# Minibinder replacements against a Micromonosporaceae kinase

The target is a kinase from Micromonosporaceae, possibly one domain of it.

Target sequence: MADYLVLVNGLPGSGKTTLANQLASAMDVPLICKDVLKEAMAAALPGIPTTAFGVVASQAMWELAAATHGLVILESWWFKPRDLGYVHDGLRRCASPAAIEIWCDVPASLARERYRNRRRAALYNDDRQLAESWPRWAAEAEPLGVAARIMVRTDRPVPVAKLVDEISTTFGLP

Starting minibinder: SKEKFEGMSLSEIVLEFIRNLIEAKKIGSKEERDKAAQEAKAQLVIGLKVLDKNVEDEQAKKLADELIEIVRSL

Backbone model:
């Protein structure tokens, strides 16, 4: 089971994937990105509705985290009204490790523009998600609050070395 | 074979594969670990084809390889 979890959370388009990759590289630790798993499933399973992949990708991510040792970084959009219970279940599955939530803090309008401007080859519902989900996401997006929290402004360059030091200090690591 | 996958959900098929990879990682011999991972990969392809007749072997193998790489990084 993982001894330490870093949860990188934020709206779609908030820069969380970029930050998670920078952290994983700087700390030399595994990274599990939910969207990487979703896209791989969508490519393999063209006959399955894409709405099924989010749940399976989330279950796969937590199964993998439960099988690790040391520190692992998990990156996902966790919407608290929808996902809080699932994250609590995931943390229990990992035997309640020491955890940090990193919240990628940007204005929702900037995140929306970045999300709209991306192309996702395997996922057909991005425009629908903008029309149906974004108003509620923008109004209610906040950290899950399940762990020690670090707010990171991702609308400007992130001082990754200082962030690594803050994570290490919070976990009591050298 | 194919019979064990009938009635399994996507979640059940994928999670069984991941668990088999995690168990394979515990094997001390590299050659036996690689054989176990290859057997699990073959089973994943069969399971996905039972679930969805449109699955192509190459794409199912790419999904397996992505998960194998993640497990190896852990």

Every structure and outcome here is a computed prediction, not a laboratory measurement.

## Design 1: Leu10Gly

Problem: The binder's Leu10, in helix 1, rests against target Leu45, Phe53 and Val56. What does Leu10Gly do?

Solution: The modelled interaction gets much weaker, so the starting design remains the running best. No reliable binding pose emerges. Glycine probably leaves this hydrophobic patch uncovered and may also loosen the helix.

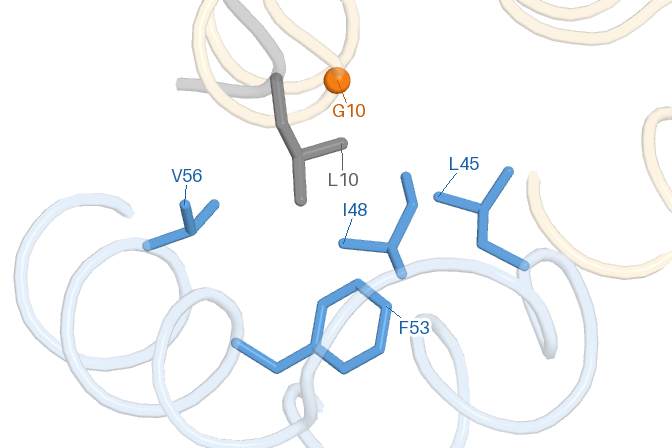
Leu10Gly beside target Leu45, Ile48, Phe53 and Val56, with the old side chain gray, the new one orange and target residues blue. Throughout, dashed lines are the polar contacts of just the one model drawn; only those that persist from model to model count as bonds in the text.

## Design 2: Leu51Ile

Problem: Leu51, in binder helix 2, contacts target Ile48. How does Leu51Ile compare?

Solution: It comes out ahead in the prediction and becomes the running best. Ile51 keeps that contact, and binder Asp52 now meets target Leu45. The different branching may settle the neighboring loop against the target.

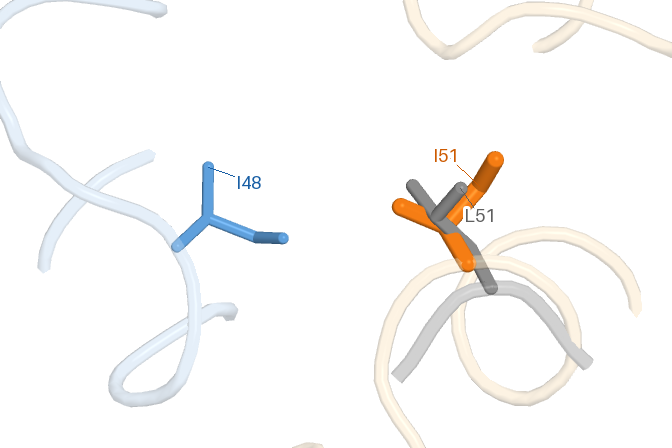
Leu51Ile with target Ile48.

## Design 3: Leu74His

Problem: The binder's terminal Leu74 lies against target Pro30, Leu64 and Thr68. What follows from Leu74His?

Solution: The design falls far behind in the prediction and is dropped. Histidine still reaches Pro30 and Thr68 but loses Leu64. Its polar ring likely suits this largely nonpolar site poorly.

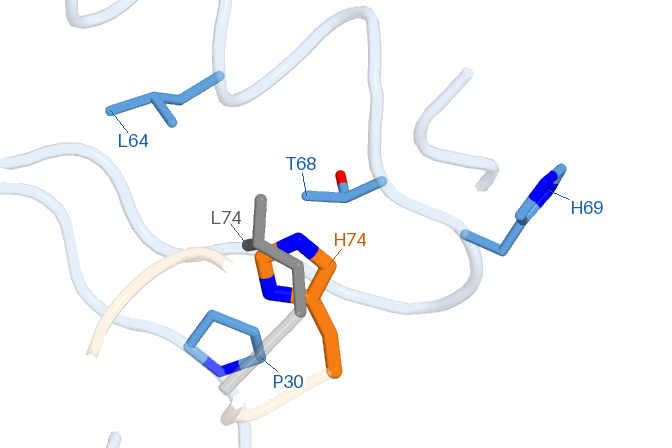
Leu74His among target Pro30, Leu64, Thr68 and His69.

## Design 4: Val55Ile

Problem: Val55, in the binder loop between helices 2 and 3, only grazes target Ala44 and Leu45. What is the effect of Val55Ile?

Solution: The modelled interaction weakens, and valine stays. Ile55 presses on Leu45, but binder Asp52 loses that residue. Elsewhere, binder Ile18 loses target Ala60 and Glu63, while other contacts form. The extra bulk may shift the whole binder.

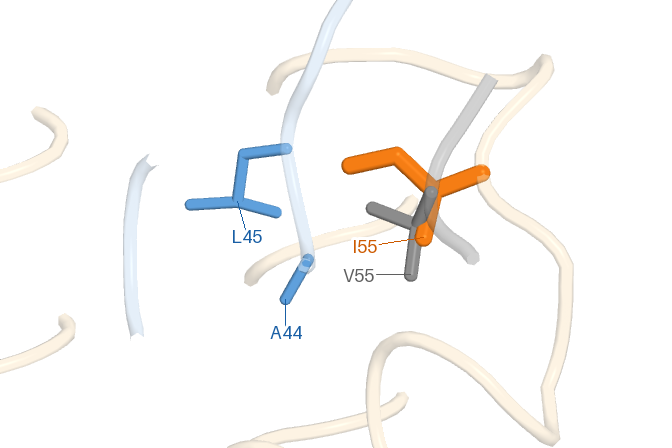
Val55Ile next to target Ala44 and Leu45.

## Design 5: Leu63Met

Problem: In binder helix 3, Leu63 sits on target Ala40 and Met41. Does Leu63Met change the picture?

Solution: The prediction is about level, so the running best stands. Met63 touches Met41 and Ala44, and gains elsewhere come with losses. Either flexible methionine or leucine seems to serve this nonpolar surface.

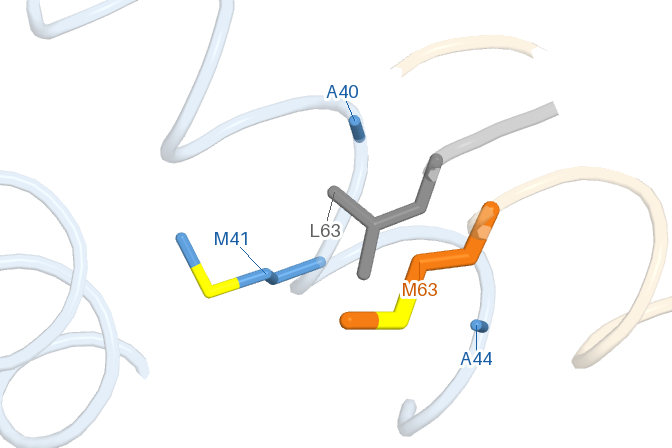
Leu63Met with target Ala40, Met41 and Ala44.

## Design 6: Leu48Ile/Asp52Ile/Ala60Glu

Problem: Binder Leu48, in helix 2, contacts target Leu45. The loop residue Asp52 touches target Leu45, Gly47 and Ile48 and hydrogen-bonds to the Gly47 backbone. Binder Ala60, in helix 3, brushes target Ala44. How does Leu48Ile/Asp52Ile/Ala60Glu fare?

Solution: Far behind in the prediction, it is discarded. The model cannot place it with confidence. Isoleucine's side chain cannot hydrogen-bond, and glutamate brings charge near a nonpolar surface, but no single replacement can be blamed.

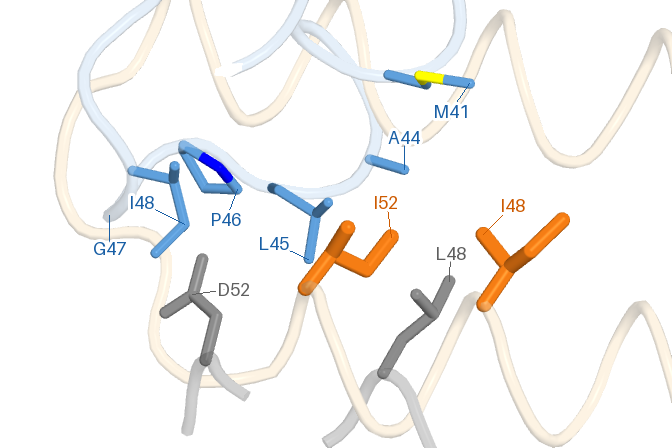
Asp52Ile and Leu48Ile, overlaid on the earlier design's pose, with target Met41 and Ala44 through Ile48.

## Design 7: Arg19Asn

Problem: Arg19, in binder helix 1, lies against target Glu63 and forms a salt bridge with it, close to target Arg93. What happens with Arg19Asn?

Solution: The modelled interaction gets stronger, making this the running best. Asn19 only skims Glu63. Relief from repulsion by the positively charged Arg93 may outweigh the lost salt bridge here.

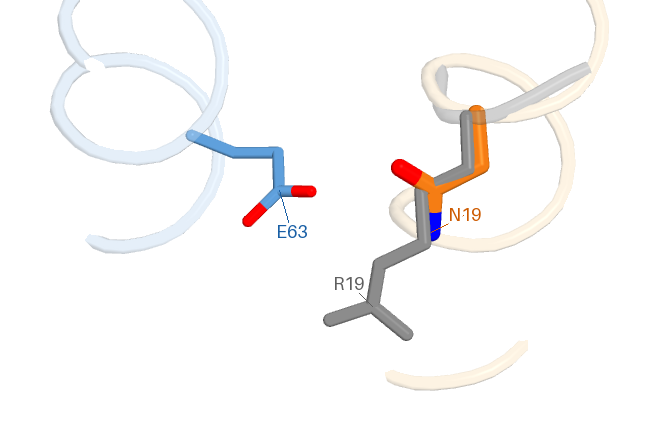
Arg19Asn beside target Glu63.

## Design 8: Ala60Gly

Problem: The binder's Ala60 makes only glancing contact with target Ala44. Does Ala60Gly matter?

Solution: The design comes out behind in the prediction, so alanine is kept. Gly60 has no lasting target contact, and binder Asp52 loses target Leu45 and Gly47, hydrogen bond included. Glycine may make helix 3 more flexible and unsettle the preceding loop.

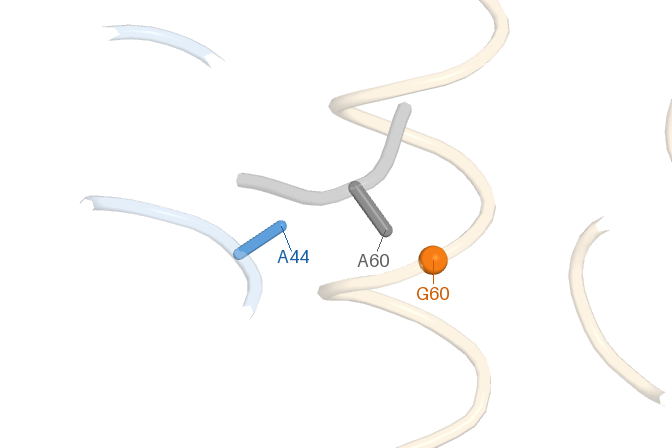
Ala60Gly near target Ala44.

## Design 9: Leu48His

Problem: Binder Leu48 leans on target Leu45. What comes of Leu48His?

Solution: A much weaker modelled interaction leaves the running best unchanged. No dependable pose is found. Histidine's flat, polar ring is probably a poor substitute in this hydrophobic contact.

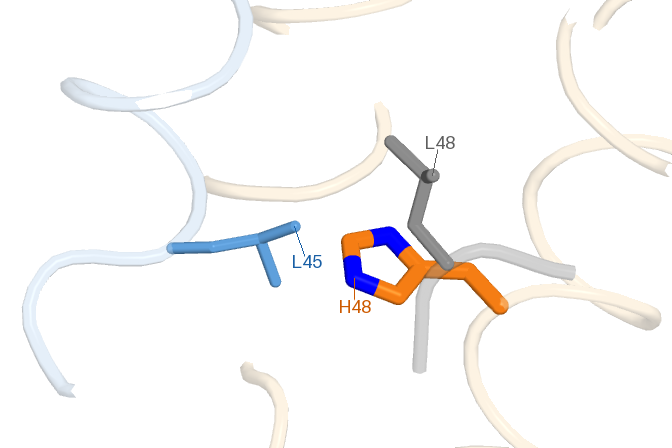
Leu48His with target Leu45.

## Design 10: Arg72Glu

Problem: Arg72, in binder helix 3, has no consistent contact with the target. How does the charge reversal Arg72Glu turn out?

Solution: It moves ahead in the prediction and is the new running best. Glu72 also stays clear of the target, so contacts do not explain the gain.

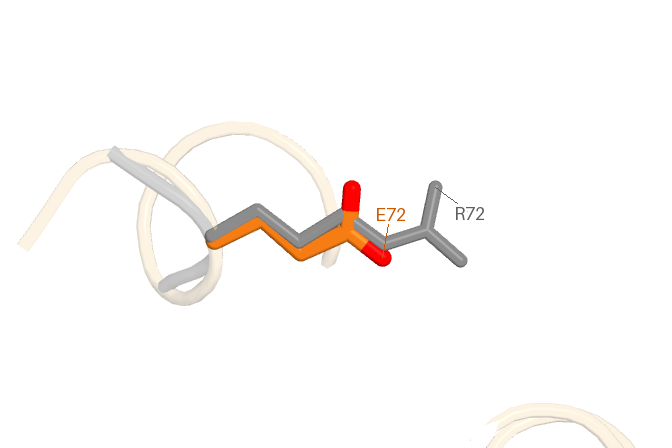
Arg72Glu, with no target residue near enough to draw.

## Design 11: Val55Ala

Problem: In the running best, Val55 lightly touches target Ala44, Leu45 and Pro46. What does Val55Ala bring?

Solution: The modelled interaction becomes far weaker, and Val55 is retained. The binder has no convincing pose. Since larger isoleucine also fell behind, valine may be the size that holds this loop in shape.

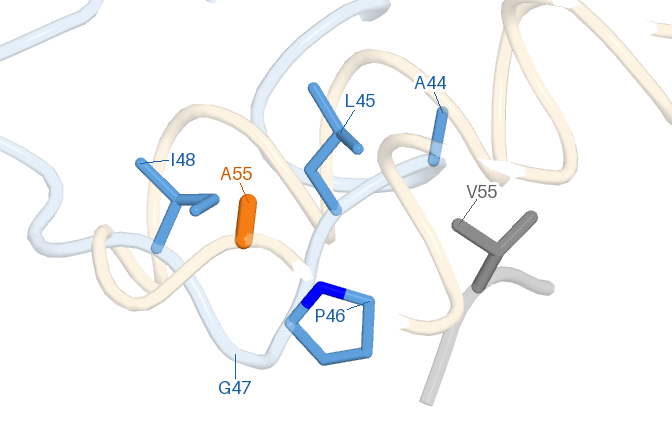
Val55Ala, overlaid on the earlier design's pose, with target Ala44 through Ile48.

## Design 12: Asn19Arg/Glu56Asp/Gln59Ala

Problem: Binder Asn19 skims target Glu63. The loop residue Glu56 rests on target Pro46 and shares a backbone-to-backbone hydrogen bond with target Ala44. Binder Gln59, in helix 3, contacts target Ala43 and Ala44. What results from Asn19Arg/Glu56Asp/Gln59Ala?

Solution: The modelled interaction strengthens, and all three replacements enter the running best. Arg19 regains its salt bridge and its closeness to Arg93. Asp56 keeps the hydrogen bond and rests on Ala44 instead of Pro46. Ala59 keeps glutamine's contacts, and binder Leu67 reaches target Leu37. Shorter side chains may let helix 3 sit closer, though this design cannot divide the credit.

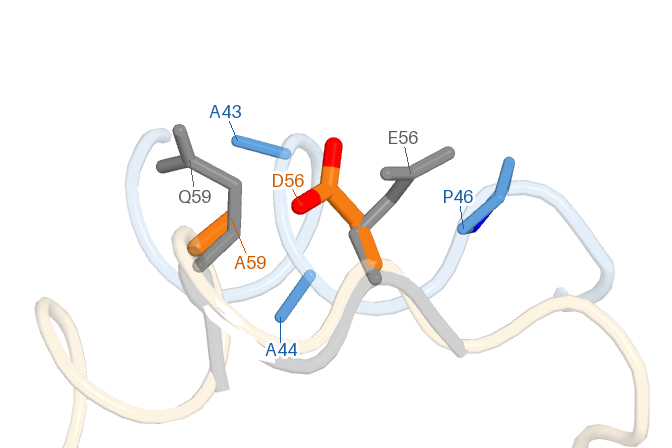
Glu56Asp and Gln59Ala with target Ala43, Ala44 and Pro46.

## Design 13: Asp52Gly

Problem: Binder Asp52 touches target Leu45, Gly47 and Ile48, hydrogen-bonding to the Gly47 backbone. How does Asp52Gly perform?

Solution: It trails in the prediction, and aspartate stays. Gly52 merely brushes Leu45 and Ile48, without the hydrogen bond. The aspartate probably helps fasten the binder's loop to the target's.

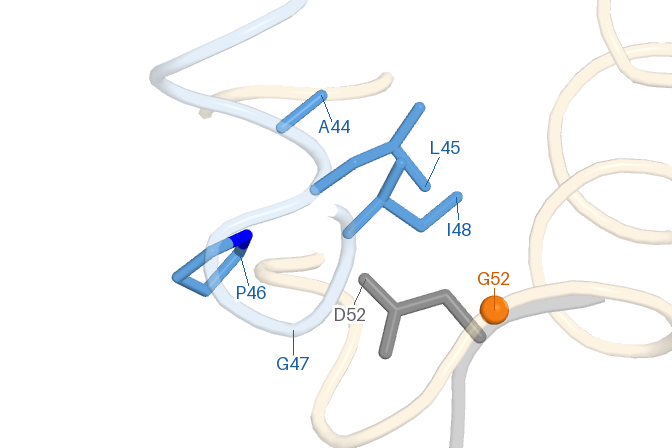
Asp52Gly alongside target Ala44 through Ile48.

## Design 14: Ile22Leu/Asn54Arg/Ala60Leu

Problem: Ile22, in binder helix 1, contacts target Ala67. The binder's loop residue Asn54 grazes target Pro46, and its Ala60 grazes target Ala44. Where does Ile22Leu/Asn54Arg/Ala60Leu land?

Solution: Behind the running best in the prediction, so none of these replacements is kept. Leu22 still meets Ala67, Arg54 brushes Pro46 and Gly47, and Leu60 brushes Ala44. Such similar contacts leave the decline unexplained.

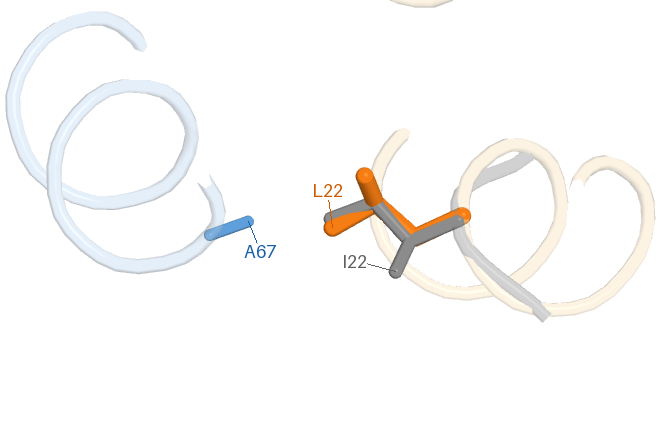
Ile22Leu beside target Ala67.

## Design 15: Ile18Tyr/Leu63Met/Leu74Phe

Problem: Ile18, in binder helix 1, lies on target Ala60, Glu63 and Leu64. Binder Leu63 covers target Ala40 and Met41, while Leu74 meets target Pro30, Leu64 and Thr68. What does Ile18Tyr/Leu63Met/Leu74Phe do?

Solution: The modelled interaction is much weaker, and the running best holds. Tyr18 loses Glu63, Met63 adds Ala44, and Phe74 adds target Ile32. Binder Ile70 loses Ile32 and Leu64, and Arg19 no longer lies against Glu63. Leu63Met alone was about neutral earlier, so crowding by one or both aromatic rings is plausible.

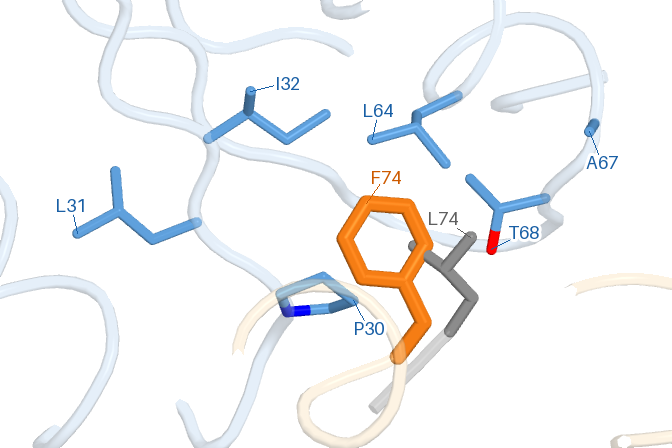
Leu74Phe among target Pro30, Leu31, Ile32, Leu64, Ala67 and Thr68.

## Design 16: Asp56Glu

Problem: Binder Asp56 rests on target Ala44, and their backbones share a hydrogen bond. What is the outcome of Asp56Glu?

Solution: The design comes out far behind in the prediction, so Asp56 remains. Glu56 holds no stable target contact. Binder Leu63 gains Ala44, but Ala59 loses target Ala43 and Leu67 loses target Leu37. Glutamate allowed the hydrogen bond in earlier designs, so the need for the shorter side chain may depend on neighbors such as Ala59.

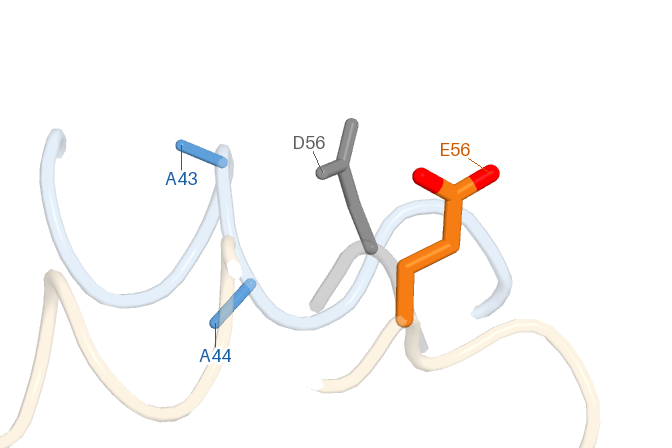
Asp56Glu near target Ala43 and Ala44.

## What the predictions favor

Design 12 is the best overall, far ahead of the start in the prediction and with a confidently modelled interface. It carries Leu51Ile/Glu56Asp/Gln59Ala/Arg72Glu, with position 19 back at arginine.

Final minibinder: SKEKFEGMSLSEIVLEFIRNLIEAKKIGSKEERDKAAQEAKAQLVIGLKVIDKNVDDEAAKKLADELIEIVESL

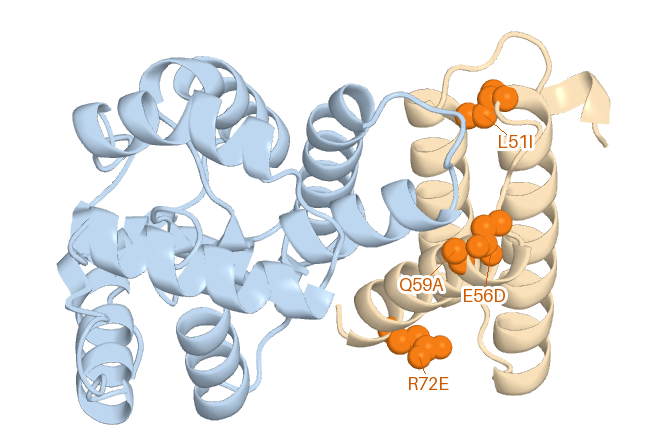
The final complex, with the target pale blue, the binder pale orange and side chains that differ from the start as orange spheres.

The predictions favor aliphatic side chains over the target's nonpolar surface. Binder Leu10 and Leu48 cover target Leu45, with Leu10 also reaching Phe53 and Val56. Binder Ile18, Ile70 and Leu74 gather around target Leu64, while binder position 63 accepts leucine or methionine against target Met41.

Facing the target loop around Leu45, the preferred binder residues are Ile51, Asp52 for its hydrogen bond to target Gly47, valine at 55, and Asp56 alongside Ala59 and Ala60. Glu72 is favored without touching the target. Binder position 19 is unsettled: asparagine came out ahead alone, yet the best design has arginine.

The predictions argue against glycine at binder positions 10, 52 and 60, histidine at 48 and 74, a larger or smaller residue at 55, and glutamate at 56 in the final design. Aromatic rings at 18 and 74 are suspect, though they were only tried together.